Scientist: The target is a bacterial ABM domain-containing protein: MNTFAVIIKHKTQPGKRDEVRAVWEKHMAPAVAANPGHLAYFYCFDNADPDVICAFQQYSSAEASQAFLQTASYAAYLVDVEPLLSGPPQVTALTPMWVKTS

The starting minibinder is: SSGLTNEEMMEKMGETMRMRMIRQVDLFKKMGLSDEEIREEMEKVFEVMFEQFLSLFQERQGVPEDDEEIRNRLRRHLKRILEEVLREELGN

In silico complex, binder last:
Amino acid sequence: MNTFAVIIKHKTQPGKRDEVRAVWEKHMAPAVAANPGHLAYFYCFDNADPDVICAFQQYSSAEASQAFLQTASYAAYLVDVEPLLSGPPQVTALTPMWVKTS
Amino acid sequence: SSGLTNEEMMEKMGETMRMRMIRQVDLFKKMGLSDEEIREEMEKVFEVMFEQFLSLFQERQGVPEDDEEIRNRLRRHLKRILEEVLREELGN
Repeated sequence: MNTFAVIIKHKTQPGKRDEVRAVWEKHMAPAVAANPGHLAYFYCFDNADPDVICAFQQYSSAEASQAFLQTASYAAYLVDVEPLLSGPPQVTALTPMWVKTS
Repeated sequence: SSGLTNEEMMEKMGETMRMRMIRQVDLFKKMGLSDEEIREEMEKVFEVMFEQFLSLFQERQGVPEDDEEIRNRLRRHLKRILEEVLREELGN
């Protein structure tokens, strides 16, 4: 009965981290909030590198994660955010083995 | 409007699709799929993402949904990107 998690690390173009956040908030925040397949989402600024964003995401299953990556909201986010990033993200796939509840 | 010509928007979407496809191949590798399984699954992913990118292109560029020239041009461009990603990311 394991859930599925992903850590995404983005390097933004220099000085663009706040703009990347704004694009994310426009397209992704409402889509994530409405998606029952997302169990948790932490959208984080790296404290040491001002051009780095890390996001931890927990999905109900690997299949739920794939379904989200094929949505219209995700496509719109990708098209708008791509020029603000310095390349593809680093992606780590994870199985949560223990999760604190409440 | 976007302020981009159709050609500029297609190039932008091509680079976006490239990044999306590289991420998906990497994920499938980490899930343990073989190269042949990845090729098959990536075709399915492409078909869904192409329709999403086309719909977005039509909305942003003001192109009618029945414009078959634009549909075919975008499909060829993005399919070429997929083929490049598969060639570069998987063994021959």

How does it sit?

Colleague: Two helices make the contact. On the first, binder Lys12, Thr16, Met19 and Arg20 lie against target Leu69, Leu78, Val79 and Glu82, while binder Arg23 reaches the target's strands. On the second, binder Gln52, Phe53 and Leu56 follow the target from Gln70 to Val79, and binder Arg60 forms a salt bridge with target Asp80. All structures and binding outcomes here are computed, not measured.

Scientist: What about threonine in place of Leu27, which grazes target Phe4, Gln66 and Ala93?

Colleague: By the model, that mutant is about as likely to bind. Threonine only brushes target Gln66, and leucine probably had little to lose. The start remains the running best.

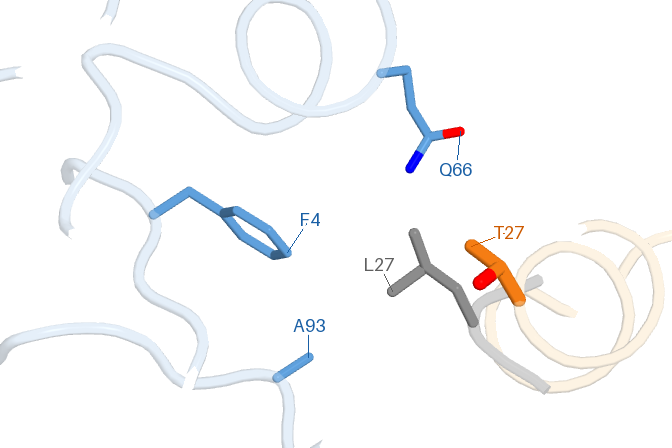
Threonine (orange) in place of binder Leu27 (gray), with target Phe4, Gln66 and Ala93 (blue). In every panel, a dashed line is a polar contact in that particular model; the discussion ignores those that don't recur across predictions.

Scientist: Binder Arg23 touches target Ile8, Leu69 and Val91 and hydrogen-bonds to Tyr74; binder Leu56 rests on target Ala76 and Val79. What about lysine in place of Arg23 and alanine in place of Leu56?

Colleague: Predicted binding becomes far less likely. The model cannot place this binder reliably. Both side chains shrink, perhaps losing packing, but neither can be blamed alone.

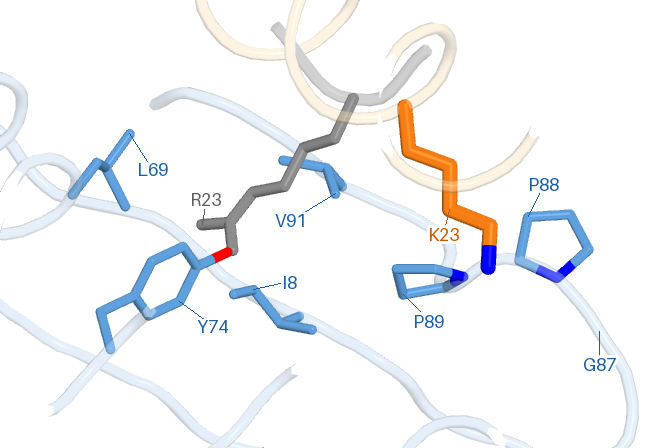
Lysine in place of Arg23, with target Ile8, Leu69, Tyr74 and Val91.

Scientist: And just valine in place of Leu56, over target Ala76 and Val79?

Colleague: The modelled chance of binding hardly moves. Valine meets target Ala75 and Ala76, apparently an adequate nonpolar substitute.

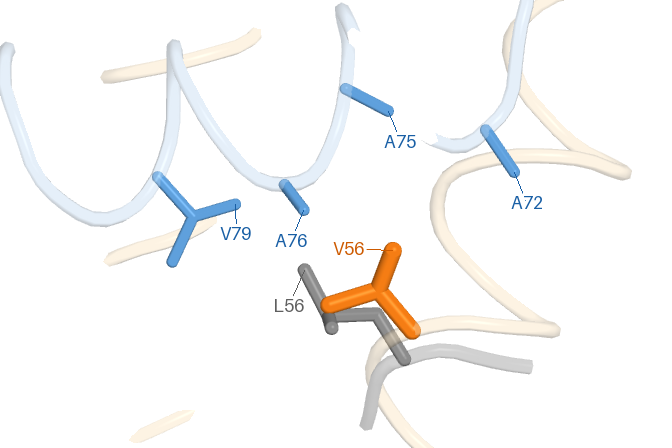
Valine in place of Leu56, with target Ala75, Ala76 and Val79.

Scientist: Binder Met19 lies against target Glu82, Gly87 and Pro88. What does arginine in its place do?

Colleague: It leaves the prediction about level. A new salt bridge with target Glu82 may offset the lost packing.

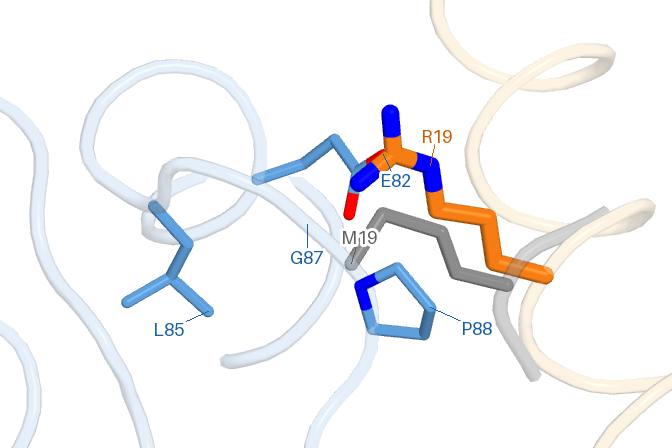
Arginine in place of Met19, with target Glu82, Gly87 and Pro88.

Scientist: What about leucine in place of Arg20, which contacts target Leu69, Tyr74 and Leu78 and hydrogen-bonds to Leu69's backbone?

Colleague: The model finds this mutant far more likely to bind, and it becomes the running best. Leucine packs only against target Leu78. This largely nonpolar patch probably suits it better than a charge, which is costly to bury.

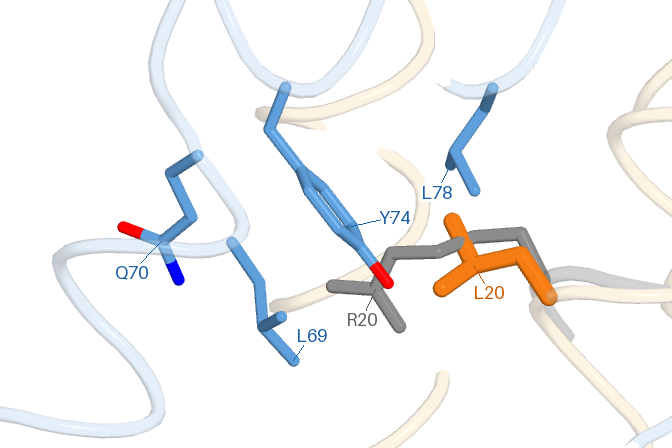
Leucine in place of Arg20, with target Leu69, Tyr74 and Leu78.

Scientist: And histidine in place of Met31, which touches target Phe4?

Colleague: Binding is far less likely, by the model. Histidine meets target Ala62 instead, suggesting that a polar ring replaces methionine's greasy contact poorly.

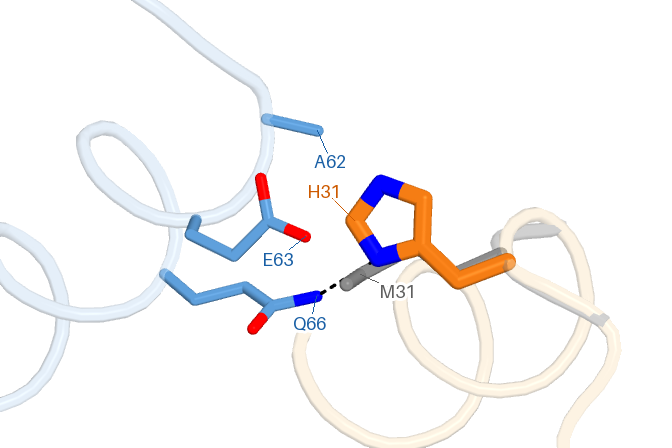
Histidine in place of Met31, old binder overlaid on the new pose, with target Ala62 and Gln66.

Scientist: Binder Met49 skims target Leu69, Gln70 and Leu78. Binder Gln52 contacts target Thr71 and Ala72 and hydrogen-bonds to the backbone of Gln70 and Ala72. What about serine in place of Met49 and tryptophan in place of Gln52?

Colleague: That pair is predicted less likely to bind. Tryptophan keeps the packing but loses the bond to target Ala72, and serine only grazes target Gln70. Either replacement could be responsible.

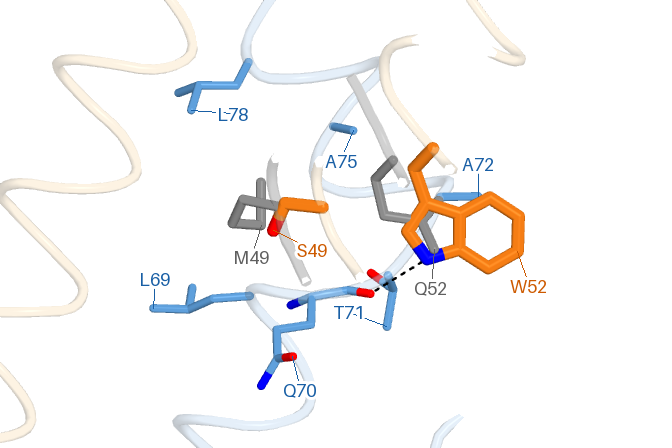
Tryptophan in place of Gln52 and serine in place of Met49, with target Gln70, Thr71 and Ala72.

Scientist: How about isoleucine in place of Glu15, which brushes target Glu82?

Colleague: The model rates it less likely to bind. Isoleucine packs against target Glu82, but binder Met13, Thr16 and Met19 each lose a contact, which may outweigh that.

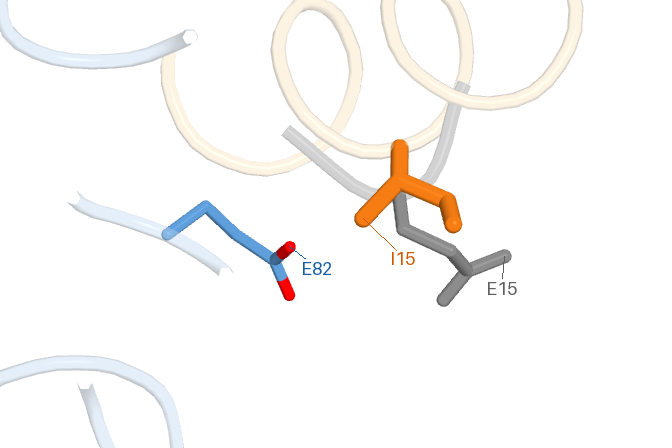
Isoleucine in place of Glu15, with target Glu82.

Scientist: Binder Met19 now touches target Glu82, Leu85 and Pro88, while binder Gln52 holds the target's backbone. What about glutamate in place of Met19 and tyrosine in place of Gln52?

Colleague: Together they make predicted binding far less likely. The pose changes, with tyrosine on target Ala76 and Val79 and hydrogen-bonded to Asp80. Glutamate scarcely reaches target Glu82. Charge repulsion and lost backbone bonds are both plausible causes.

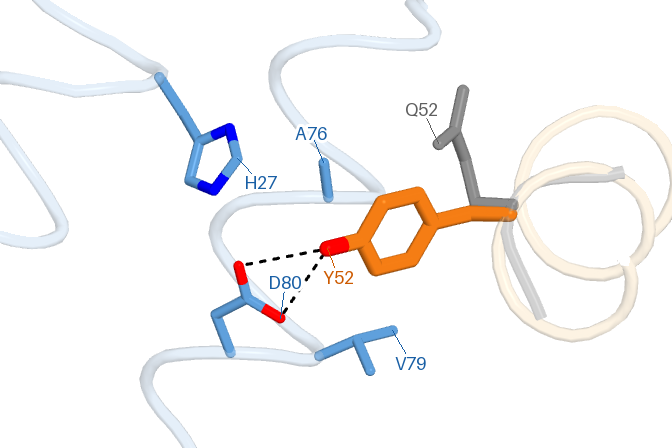
Tyrosine in place of Gln52, old binder overlaid on the new pose, with target Ala76, Val79 and Asp80.

Scientist: Take asparagine in place of Asp26, which grazes target Val91, with arginine in place of that backbone-bonding Gln52.

Colleague: This mutant is far less likely to bind in the model. The binder sits differently, arginine pairing with target Asp80 and asparagine making no lasting contact. Losing glutamine's bonds may matter, though that isn't isolated.

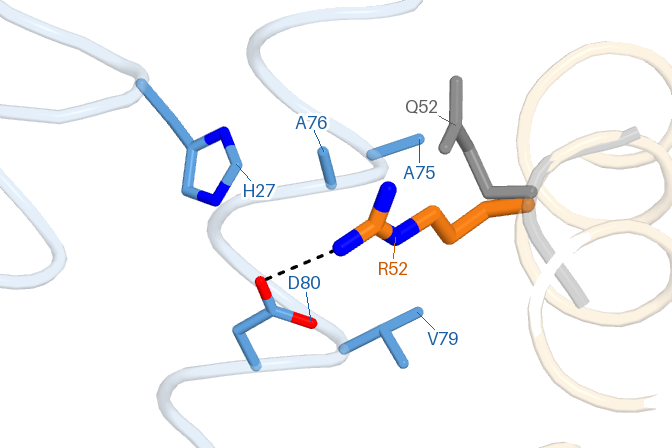
Arginine in place of Gln52, old binder overlaid on the new pose, with target Ala76, Val79 and Asp80.

Scientist: And tryptophan in place of Ile22, which rests on Pro88 in a target loop?

Colleague: The computed likelihood of binding falls sharply. Tryptophan finds no stable contact, perhaps being too bulky to settle against the proline.

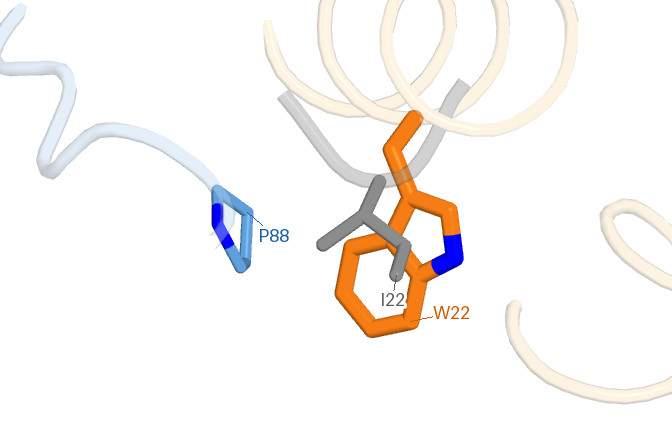
Tryptophan in place of Ile22, with target Pro88.

Scientist: What about alanine in place of Thr16, which touches target Leu78, Val79 and Glu82?

Colleague: That is more likely to bind, by the model, and joins binder Leu20 in the running best. Alanine retains target Leu78 and Val79. A small, helix-favoring residue probably fits more comfortably here.

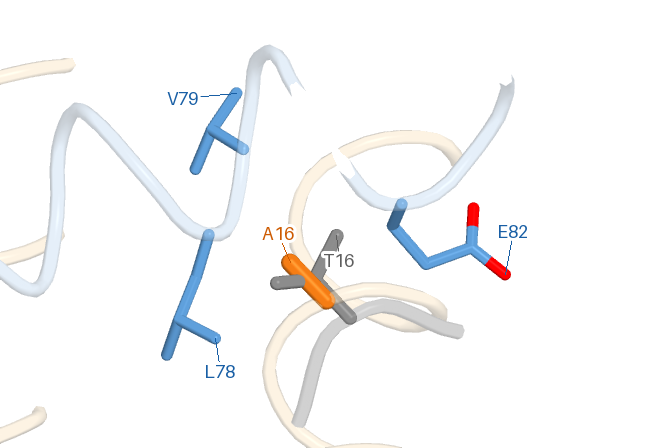
Alanine in place of Thr16, with target Leu78, Val79 and Glu82.

Scientist: Then leucine in place of Ala16, against target Leu78 and Val79?

Colleague: Modelled binding becomes less likely. Leucine adds target Glu82, but binder Glu15 and Met19 lose their packing there, suggesting crowding.

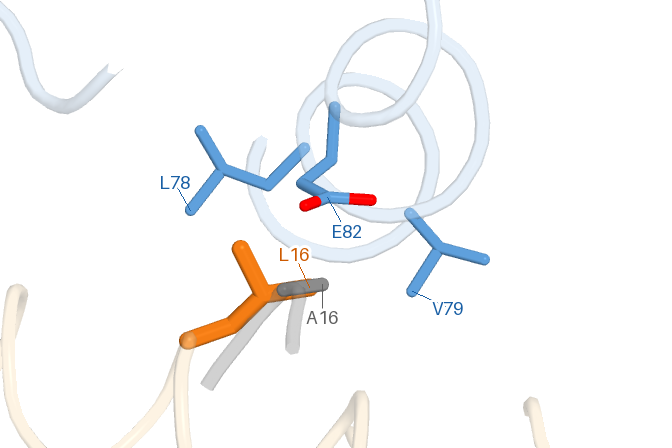
Leucine in place of Ala16, with target Leu78, Val79 and Glu82.

Scientist: And histidine in place of Val48, which leans on target Gln70?

Colleague: The model sees little difference. Histidine keeps that contact, so the position seems tolerant. The running best retains valine.

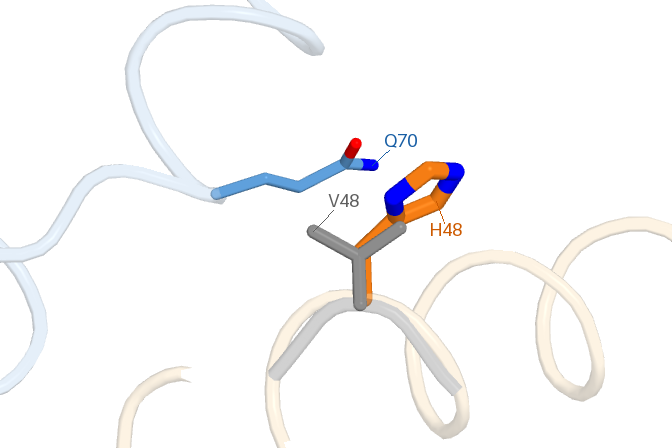
Histidine in place of Val48, with target Gln70.

Scientist: Binder Leu20 touches target Leu78, and binder Arg23 touches target Ile8, Leu69 and Pro89. What about phenylalanine in place of each?

Colleague: The mutant is predicted more likely to bind and becomes the running best. Those contacts persist, while binder Phe20 adds target Tyr74 and binder Phe23 adds target Val91. The rings plausibly cover this hydrophobic surface better, though the credit belongs to the pair.

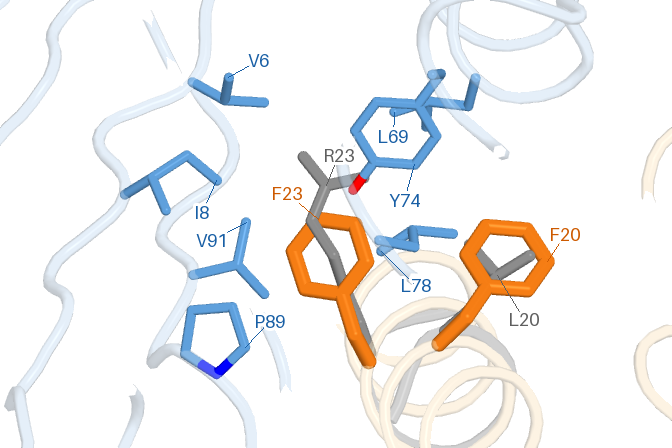
Phenylalanine in place of Leu20 and Arg23, with target Ile8, Leu69, Tyr74, Leu78 and Val91.

Scientist: What about leucine in place of Lys12, which contacts target Val79, and methionine in place of Asp26, now against target Val91?

Colleague: Binding stays about as likely in the model, so neither is kept. Leucine adds target Pro83, but methionine only skims target Val91, and binder Lys30 loses its hydrogen bond there. Gains and losses may cancel.

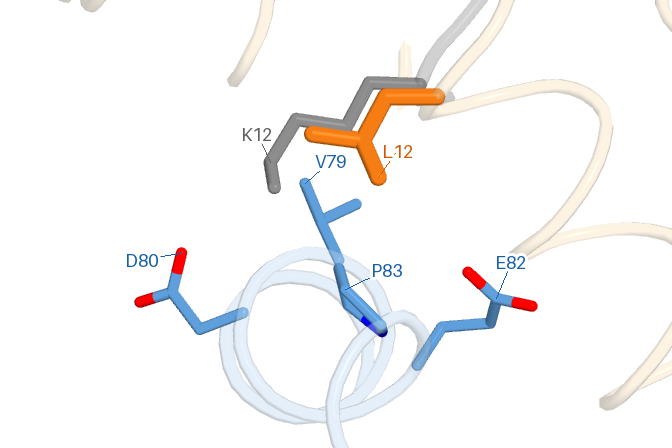
Leucine in place of Lys12, with target Val79 and Pro83.

Scientist: Which design comes out best overall?

Colleague: The one carrying Ala16, Phe20 and Phe23, predicted far more likely to bind than the start, with a confidently modelled interface: SSGLTNEEMMEKMGEAMRMFMIFQVDLFKKMGLSDEEIREEMEKVFEVMFEQFLSLFQERQGVPEDDEEIRNRLRRHLKRILEEVLREELGN

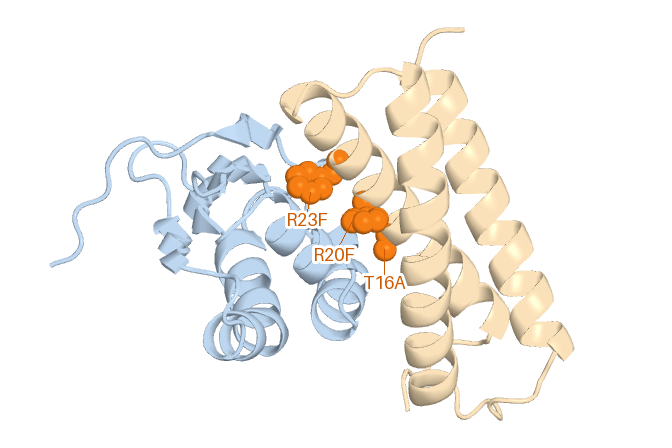
The final complex, target pale blue and binder pale orange, with side chains that differ from the start as orange spheres.

Scientist: So what does this target want from a binder?

Colleague: The predictions favor a nonpolar center on the first helix: a small residue at 16 against target Leu78 and Val79, a hydrophobic one at 20, and, best of those tried, phenylalanines at 20 and 23 together. Alongside, they favor binder Ile22 on target Pro88 and binder Met31 on target Phe4. On the second helix, the favored design keeps Gln52 bonded to the target's backbone, Phe53 and Leu56 over target Val79, and Arg60 paired with target Asp80.

Binder positions 27, 48 and 56 tolerate some change, as does 19 with arginine. The predictions disfavor arginine at 20, leucine at 16, tryptophan at 22, histidine at 31 and isoleucine at 15. Larger residues at 52 also look risky, though each comes with another replacement.